Side-chain swaps in a minibinder against a STAS-like domain

The target is a STAS-like domain-containing protein from Lactobacillaceae, shown here as what may be a single domain of it: MKKIELSFDSSLRGLVGFSYGKENFKEQVENQVNSNFDEEIEIIFPDNITRIASSFTQGFFNKLISTYGYYDVIKHVTVKTQSDGLTRRVFKGLE

The starting binder is a helical protein of 65 residues: SDMEKYLAIVKFLLSKGVPAFDILEKIEAMMEAAGLPAEKRFEIDEEAIKWLRKQGKTDFGKISQ

Predicted complex (target, then binder):
């Protein structure tokens, strides 16, 4: 399993915006996902992020889902946040 | 237009003291319930974020420049 620790400005508490999500994936994740998507990945949000809007989630995962399909993404990607509730909301935002 | 409608809601809710992130989550839910296509929802969301950030609400995600 490959662990990818996301970094954001320490003053941020919430993540929102499709374009912002998309840019964060491109800047922090895209170069660490191999072309076969055959390795499990854990995306780790820092503890200062307490809210993640569905728009951010949709933008963040847009490239993976459009490339590999929703089912393969949820099979190979796990998300860690500061709470189980926030983690569930991230995946809910993809449906 | 849908853009004018939702931006008016954003401005109204901010004037009532609703925290910016709660406003954004609210309008996202309203747009989904109204059946707006995803592309339209993202456009409106980004304009709302721009406006809220101009009002000094900067503790949430940034838009692409």
């Amino acid at each position: 399993m490959k662990k990818i620790e996301l970094s954001f400005d320490s003053s941020l508490r919430g993540l929102v915006g499709f374009s912002y999500g998309k840019e964060n994936f491109k800047e922090q994740v895209e170069n660490q996902v191999n072309s076969n998507f055959d390795e499990e990945i854990e995306i780790i949000f820092p503890d200062n992020i307490t809210r993640i809007a569905s728009s951010f989630t949709q933008g963040f995962f847009n490239k993976l889902i459009s490339t590999y399909g929703y089912y393969d993404v949820i099979k190979h990607v796990t998300v860690k946040t500061q709470s189980d509730g926030l983690t569930r909301r991230v995946f809910k935002g993809l449906e | 237009s849908d853009m004018e409608k939702y931006l008016a809601i954003v401005k109204f809710l901010l004037s009532k003291g609703v925290p910016a992130f709660d406003i954004l989550e609210k309008i996202e839910a309203m747009m989904e319930a109204a059946g707006l296509p995803a592309e339209k929802r993202f456009e409106i969301d980004e304009e709302a974020i721009k406006w809220l950030r101009k009002q000094g609400k900067t503790d949430f995600g940034k838009i692409s420049q």

The site on the target comprises a loop from Ser11 to Gly17, the helix that follows it (Phe18, Ser19, Tyr20, Glu23, Glu27), and a second stretch around Arg51, Ile52, Ala53 and Ser55. The binder meets it with its second and third helices and its C-terminal loop. None of these binders has been made or assayed, so every structure and binding effect is a prediction. Each variant is compared with the parent sequence, meaning the best design up to that point.

The first variant is Phe42→Tyr/Ile63→Val. Phe42, in the binder's third helix, lies against the target's Phe18 and Gln58, while loop residue Ile63 has no lasting contact. The pair is predicted to be helpful and becomes the parent sequence. Tyr42 keeps only Phe18, Val63 stays clear of the target, and binder Ser64 loses its hydrogen bond to Glu23. These contacts do not explain the gain, and neither swap can be credited alone.

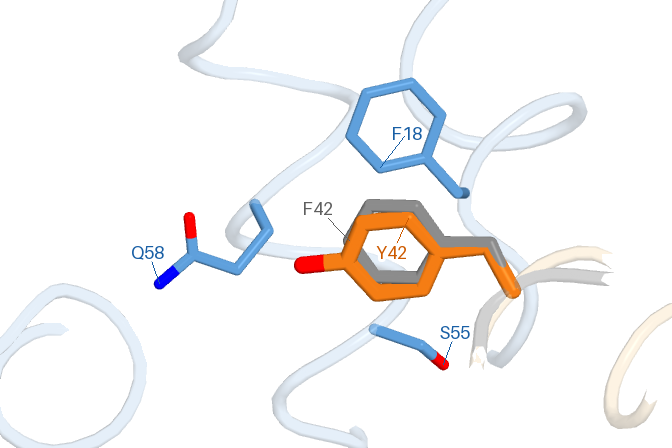
Phe42→Tyr near target Phe18, Ser55 and Gln58, with the old side chain gray, the new one orange and target residues blue. Only one of the repeated predictions is pictured each time, with dashes for its possible hydrogen bonds; a bond that most other predictions lack is treated as absent in the text.

Glu28→Met replaces a residue of the second helix that hydrogen-bonds to the target's Ser55. The swap is predicted to be harmless but no improvement, so the parent sequence stays. Methionine only grazes Ser54 and Ser55, which suggests that the hydrogen bond is dispensable here, or that new contacts from binder Tyr42 and Glu46 offset it.

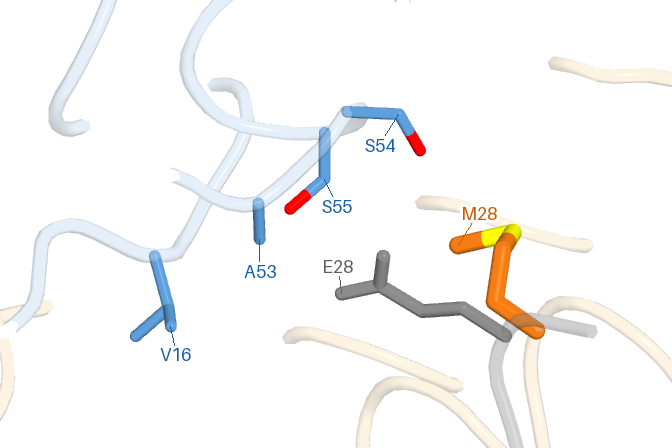
Glu28→Met with target Val16, Ala53, Ser54 and Ser55.

One turn earlier, Glu25→Met removes a salt bridge to the target's Arg51. The calculation disfavors it. Met25 rests on Ala53, while binder Phe21 loses Ile52 and Ala53 and binder Asp45 loses its bond to Ser55. A nonpolar contact seems a poor exchange for the charge pair.

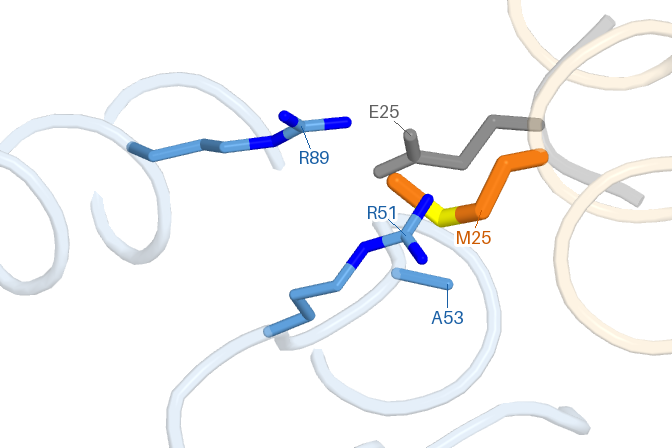
Glu25→Met with target Arg51, Ala53 and Arg89.

Leu24→Ile alters a side chain of the same helix that touches the target's Val16. The result is a predicted loss. Ile24 still reaches Val16, so the contacts offer no explanation, although a β-branched residue may sit less comfortably in a helix.

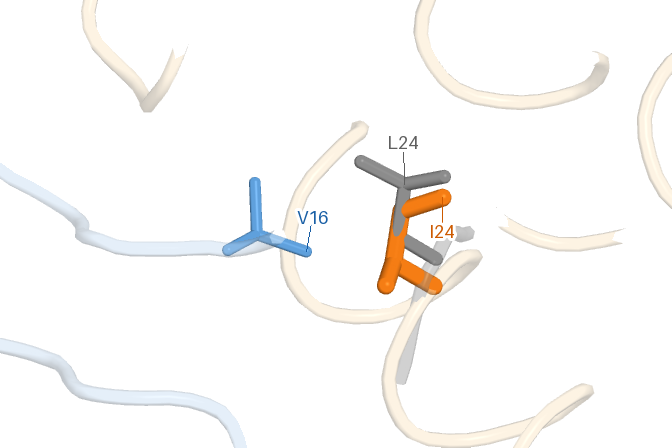
Leu24→Ile beside target Val16.

In the third helix, Glu46→Met/Ile49→Met changes a residue that hydrogen-bonds to the target's Ser19, including its backbone, and another that leans on Val16. This is predicted to be very harmful, and no reliable binding arrangement emerges. Methionine cannot reproduce the carboxylate's hydrogen bonds and is more flexible than isoleucine, but either swap could be responsible.

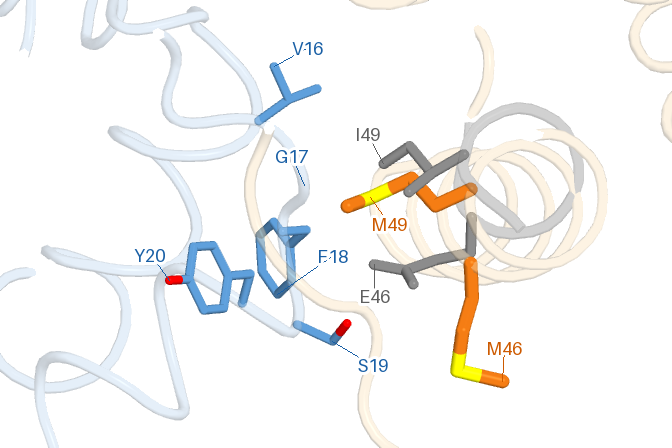
Glu46→Met/Ile49→Met with the target stretch from Val16 to Tyr20.

Glu25→Gln/Glu46→His replaces the acidic partners of the target's Arg51 and Ser19 with other polar residues. The variant is disfavored by the calculation. Gln25 holds Arg51 through a neutral hydrogen bond, and His46 merely brushes Ser19. Both sites may prefer a carboxylate, though their effects cannot be separated here.

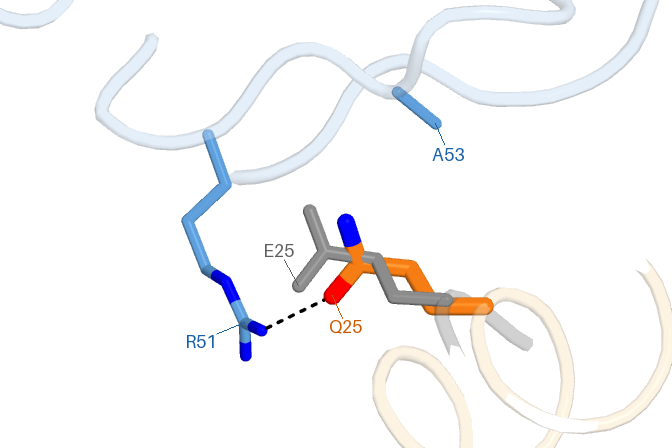
Glu25→Gln with target Arg51 and Ala53.

Phe60→Tyr adds a hydroxyl to a loop residue that lies against the target's Gly14 and Val16. A loss is predicted. Tyr60 retains Val16 but not Gly14, and binder Lys62 leaves Tyr20, so the hydroxyl may prevent the ring from settling as before.

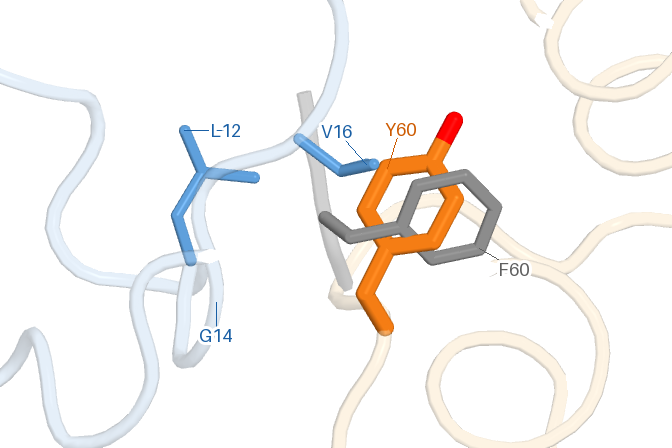
Phe60→Tyr with target Leu12, Gly14 and Val16.

Phe21→Tyr makes the same change in the second helix, where the ring nestles between the target's Gly14, Leu15 and Val16 on one side and Arg51, Ile52 and Ala53 on the other. The calculation strongly disfavors it and cannot place the binder with any certainty. Such an enclosed position probably lacks the room, or the hydrogen-bonding partner, that a hydroxyl needs.

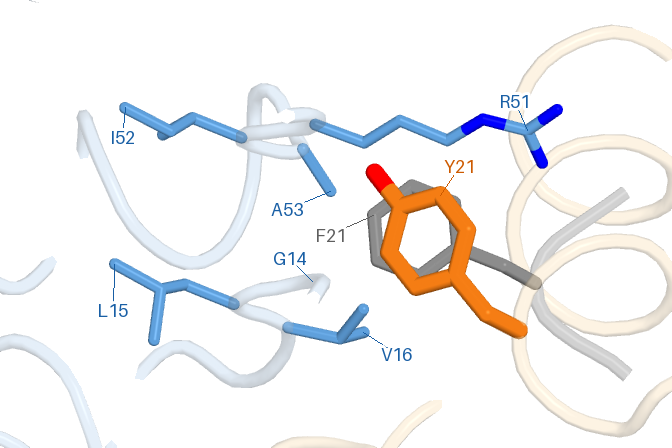
Phe21→Tyr among target Gly14, Leu15, Val16, Arg51, Ile52 and Ala53.

Ile49→Gly/Val63→Ile removes a side chain that touches the target's Val16 and restores the original residue at position 63, where valine has no stable contact. Together the swaps are predicted to be harmful. Ile63 reaches Tyr20 and Glu23, but binder Lys62 loses Tyr20 and Gly49 no longer holds Val16. Glycine, which also tends to loosen helices, is a plausible but unproven cause.

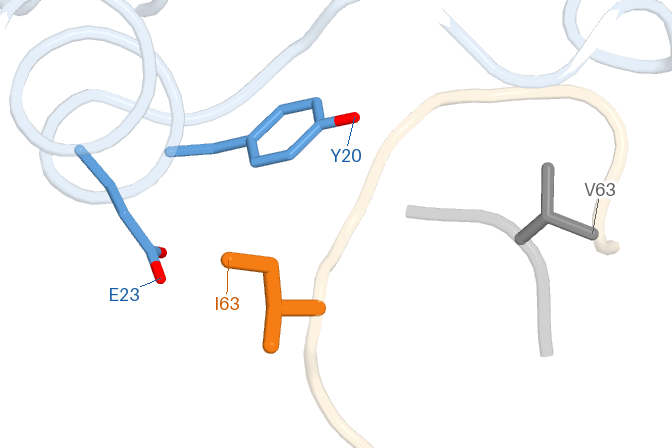
Val63→Ile with target Tyr20 and Glu23, the old binder superposed on the new pose.

Phe12→Asp/Lys62→Glu introduces two acids. The binder's Phe12, in the first helix, makes no lasting contact, while Lys62 lies against the target's Tyr20. The outcome is a large predicted gain, and this variant becomes the parent sequence. Asp12 remains off the interface and Glu62 only skims Tyr20 and Glu23, but the neighboring loop rearranges. Binder Val63 now rests on Ser19 and Tyr20, the Ser64 backbone bonds to Glu23, and Gly61 gives up its backbone bond to Gly14. This reseating may underlie the gain, which cannot be assigned to one swap.

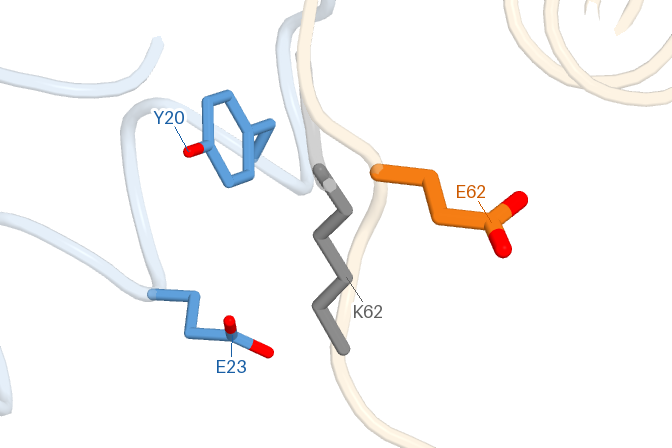
Lys62→Glu with target Tyr20 and Glu23.

Glu46→Asp shortens the side chain that hydrogen-bonds to the target's Ser19. The calculation strongly favors it, and it is carried into the parent sequence. Asp46 keeps the bond, and binder Glu25 gains contact with Ala53. The shorter acid may hold Ser19 with less flexibility or allow a closer fit, though the contacts change little for so large an effect.

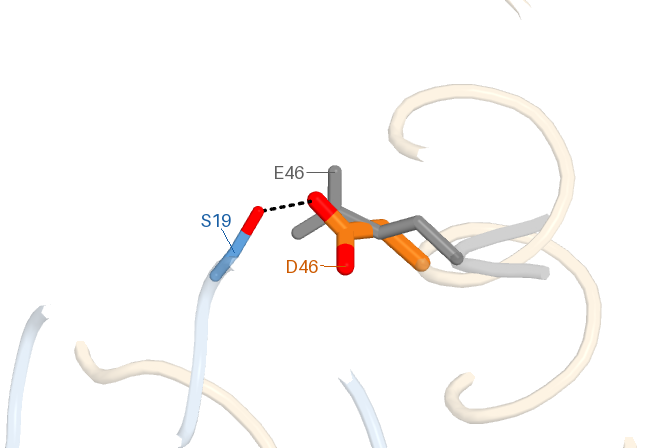
Glu46→Asp beside target Ser19.

Phe60→Trp enlarges the loop ring, which in the current parent sequence touches only the target's Val16. It is predicted to be very harmful. Trp60 contacts Gly14 and Val16 and forms backbone bonds with Arg13 and Gly14, but the binder shifts. Despite new polar contacts elsewhere, its Phe21 loses Gly14 and Leu15, and its Glu25 loses the Arg51 salt bridge. The larger ring apparently fits only by displacing more valuable interactions.

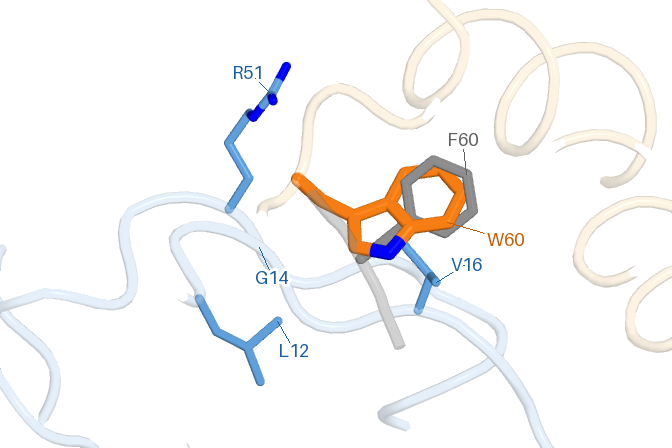
Phe60→Trp with target Leu12, Gly14, Val16 and Arg51, the old binder superposed on the new pose.

Asp22→Ala/Tyr42→Ala trims the binder's other salt-bridge partner for Arg51 and the ring lying on the target's Phe18. A large predicted loss follows. Ala22 makes no sustained contact, Ala42 still touches Phe18, and binder Glu25 slips off Ala53. The missing charge, the smaller nonpolar surface or both could account for it.

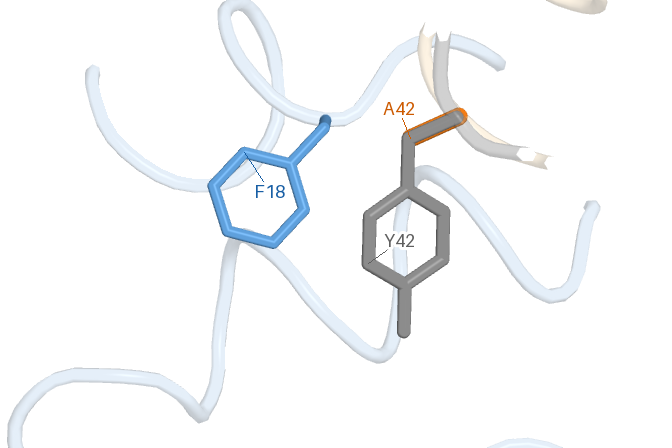
Tyr42→Ala beside target Phe18, the old binder superposed on the new pose.

Glu28→Ala/Tyr42→Met changes the residues that meet the target's Ser55 and Phe18. The pair is strongly disfavored by the calculation. Ala28 just brushes Ser54, Met42 touches Phe18 and the target's Lys22, and the binder moves. As with Trp60, its Phe21 loses Gly14 and Leu15, and its Glu25 trades Arg51 for Ser54. Since methionine was tolerated at position 28, losing the Tyr42 ring may matter more, but alanine at 28 is untested alone.

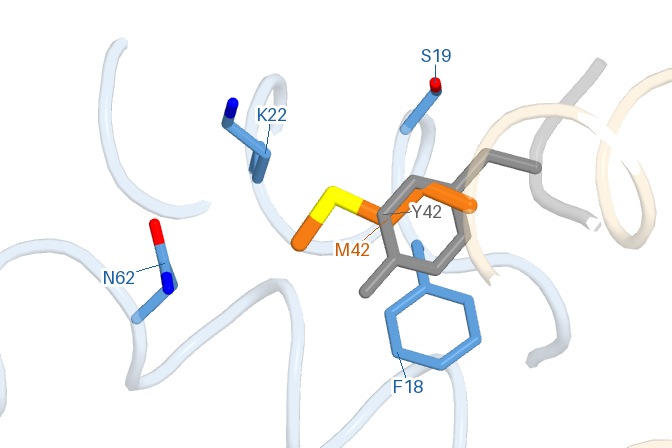
Tyr42→Met with target Phe18, Ser19, Lys22 and Asn62.

Phe60→Ile puts a smaller, branched side chain in place of the ring against the target's Val16. This swap is predicted to be harmful. Ile60 keeps Val16, but binder Phe21 loses Leu15. Taken with tyrosine and tryptophan, this suggests that the position suits the particular size and shape of phenylalanine.

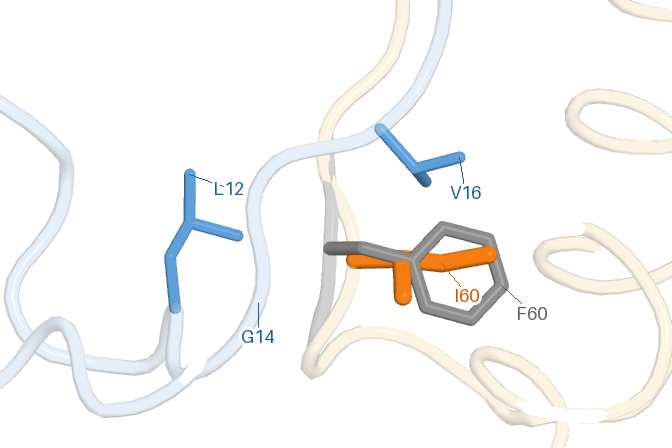
Phe60→Ile with target Leu12, Gly14 and Val16.

Glu28→Lys/Asp59→His reverses the charge facing the target's Ser55 and replaces a loop residue that lies along Arg13 and forms backbone bonds with Arg13 and Gly14. The predicted loss is large. Lys28 bonds to Ser54 and touches Ser55, while His59 keeps the backbone bonds but loses the packing against Arg13. Binder Phe21 again loses Gly14 and Leu15, and Glu25 loses Arg51. Removing acids near the target's arginines may be costly, though neither swap is isolated.

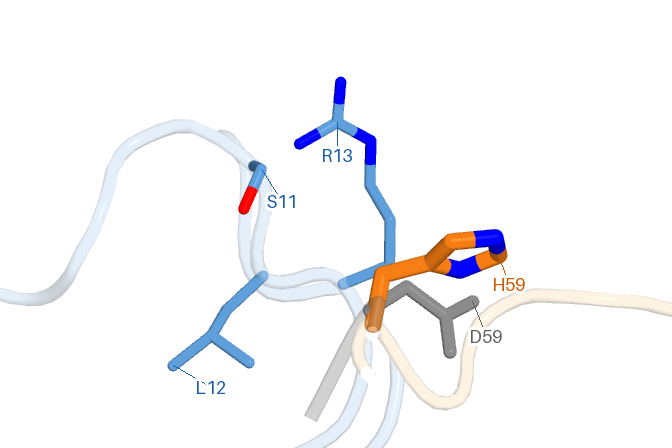
Asp59→His with target Ser11, Leu12 and Arg13.

The best design overall carries Phe12→Asp/Phe42→Tyr/Glu46→Asp/Lys62→Glu/Ile63→Val. It is strongly favored over the starting binder by the calculation, and its interface is modelled with confidence: SDMEKYLAIVKDLLSKGVPAFDILEKIEAMMEAAGLPAEKRYEIDDEAIKWLRKQGKTDFGEVSQ

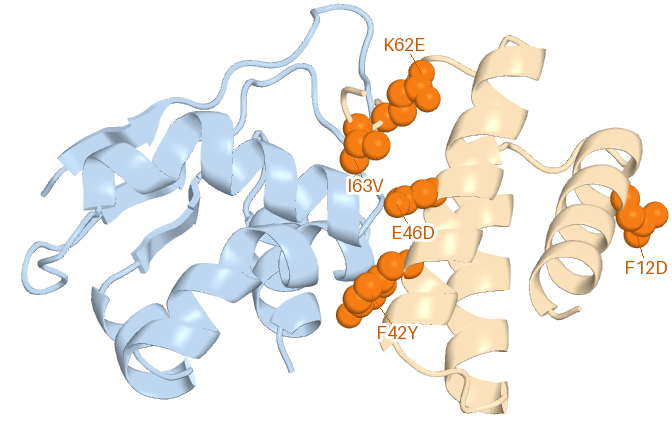
The final complex, with the target pale blue, the binder pale orange and side chains that differ from the start as orange spheres.

For this target, the predictions favor a nonpolar center ringed by acids. Binder Phe21 fills the space between the Gly14–Val16 loop and the Arg51–Ala53 stretch, while Leu24, Ile49 and Phe60 surround the target's Val16. Phenylalanine is preferred to every alternative tried at 21 and 60, and leucine to isoleucine at 24. Around this center, the calculation favors Glu25 facing Arg51 and the short acid Asp46 on Ser19.

Evidence from paired swaps is less direct. It supports keeping Ile49, Asp22 against Arg51, Asp59 beside Arg13 and an aromatic residue at 42 over Phe18. It also supports Asp12 with Glu62, a combination that brings Val63 and Ser64 onto the helix bearing the target's Tyr20 and Glu23. Position 28 accepts either glutamate or methionine.

The predictions argue against adding a hydroxyl to either phenylalanine, resizing residue 60, or neutralizing the acids that face Arg51 and Ser19. New contacts elsewhere do not compensate in any variant that pulls Phe21 from Gly14 and Leu15 and breaks the salt bridge between Glu25 and Arg51.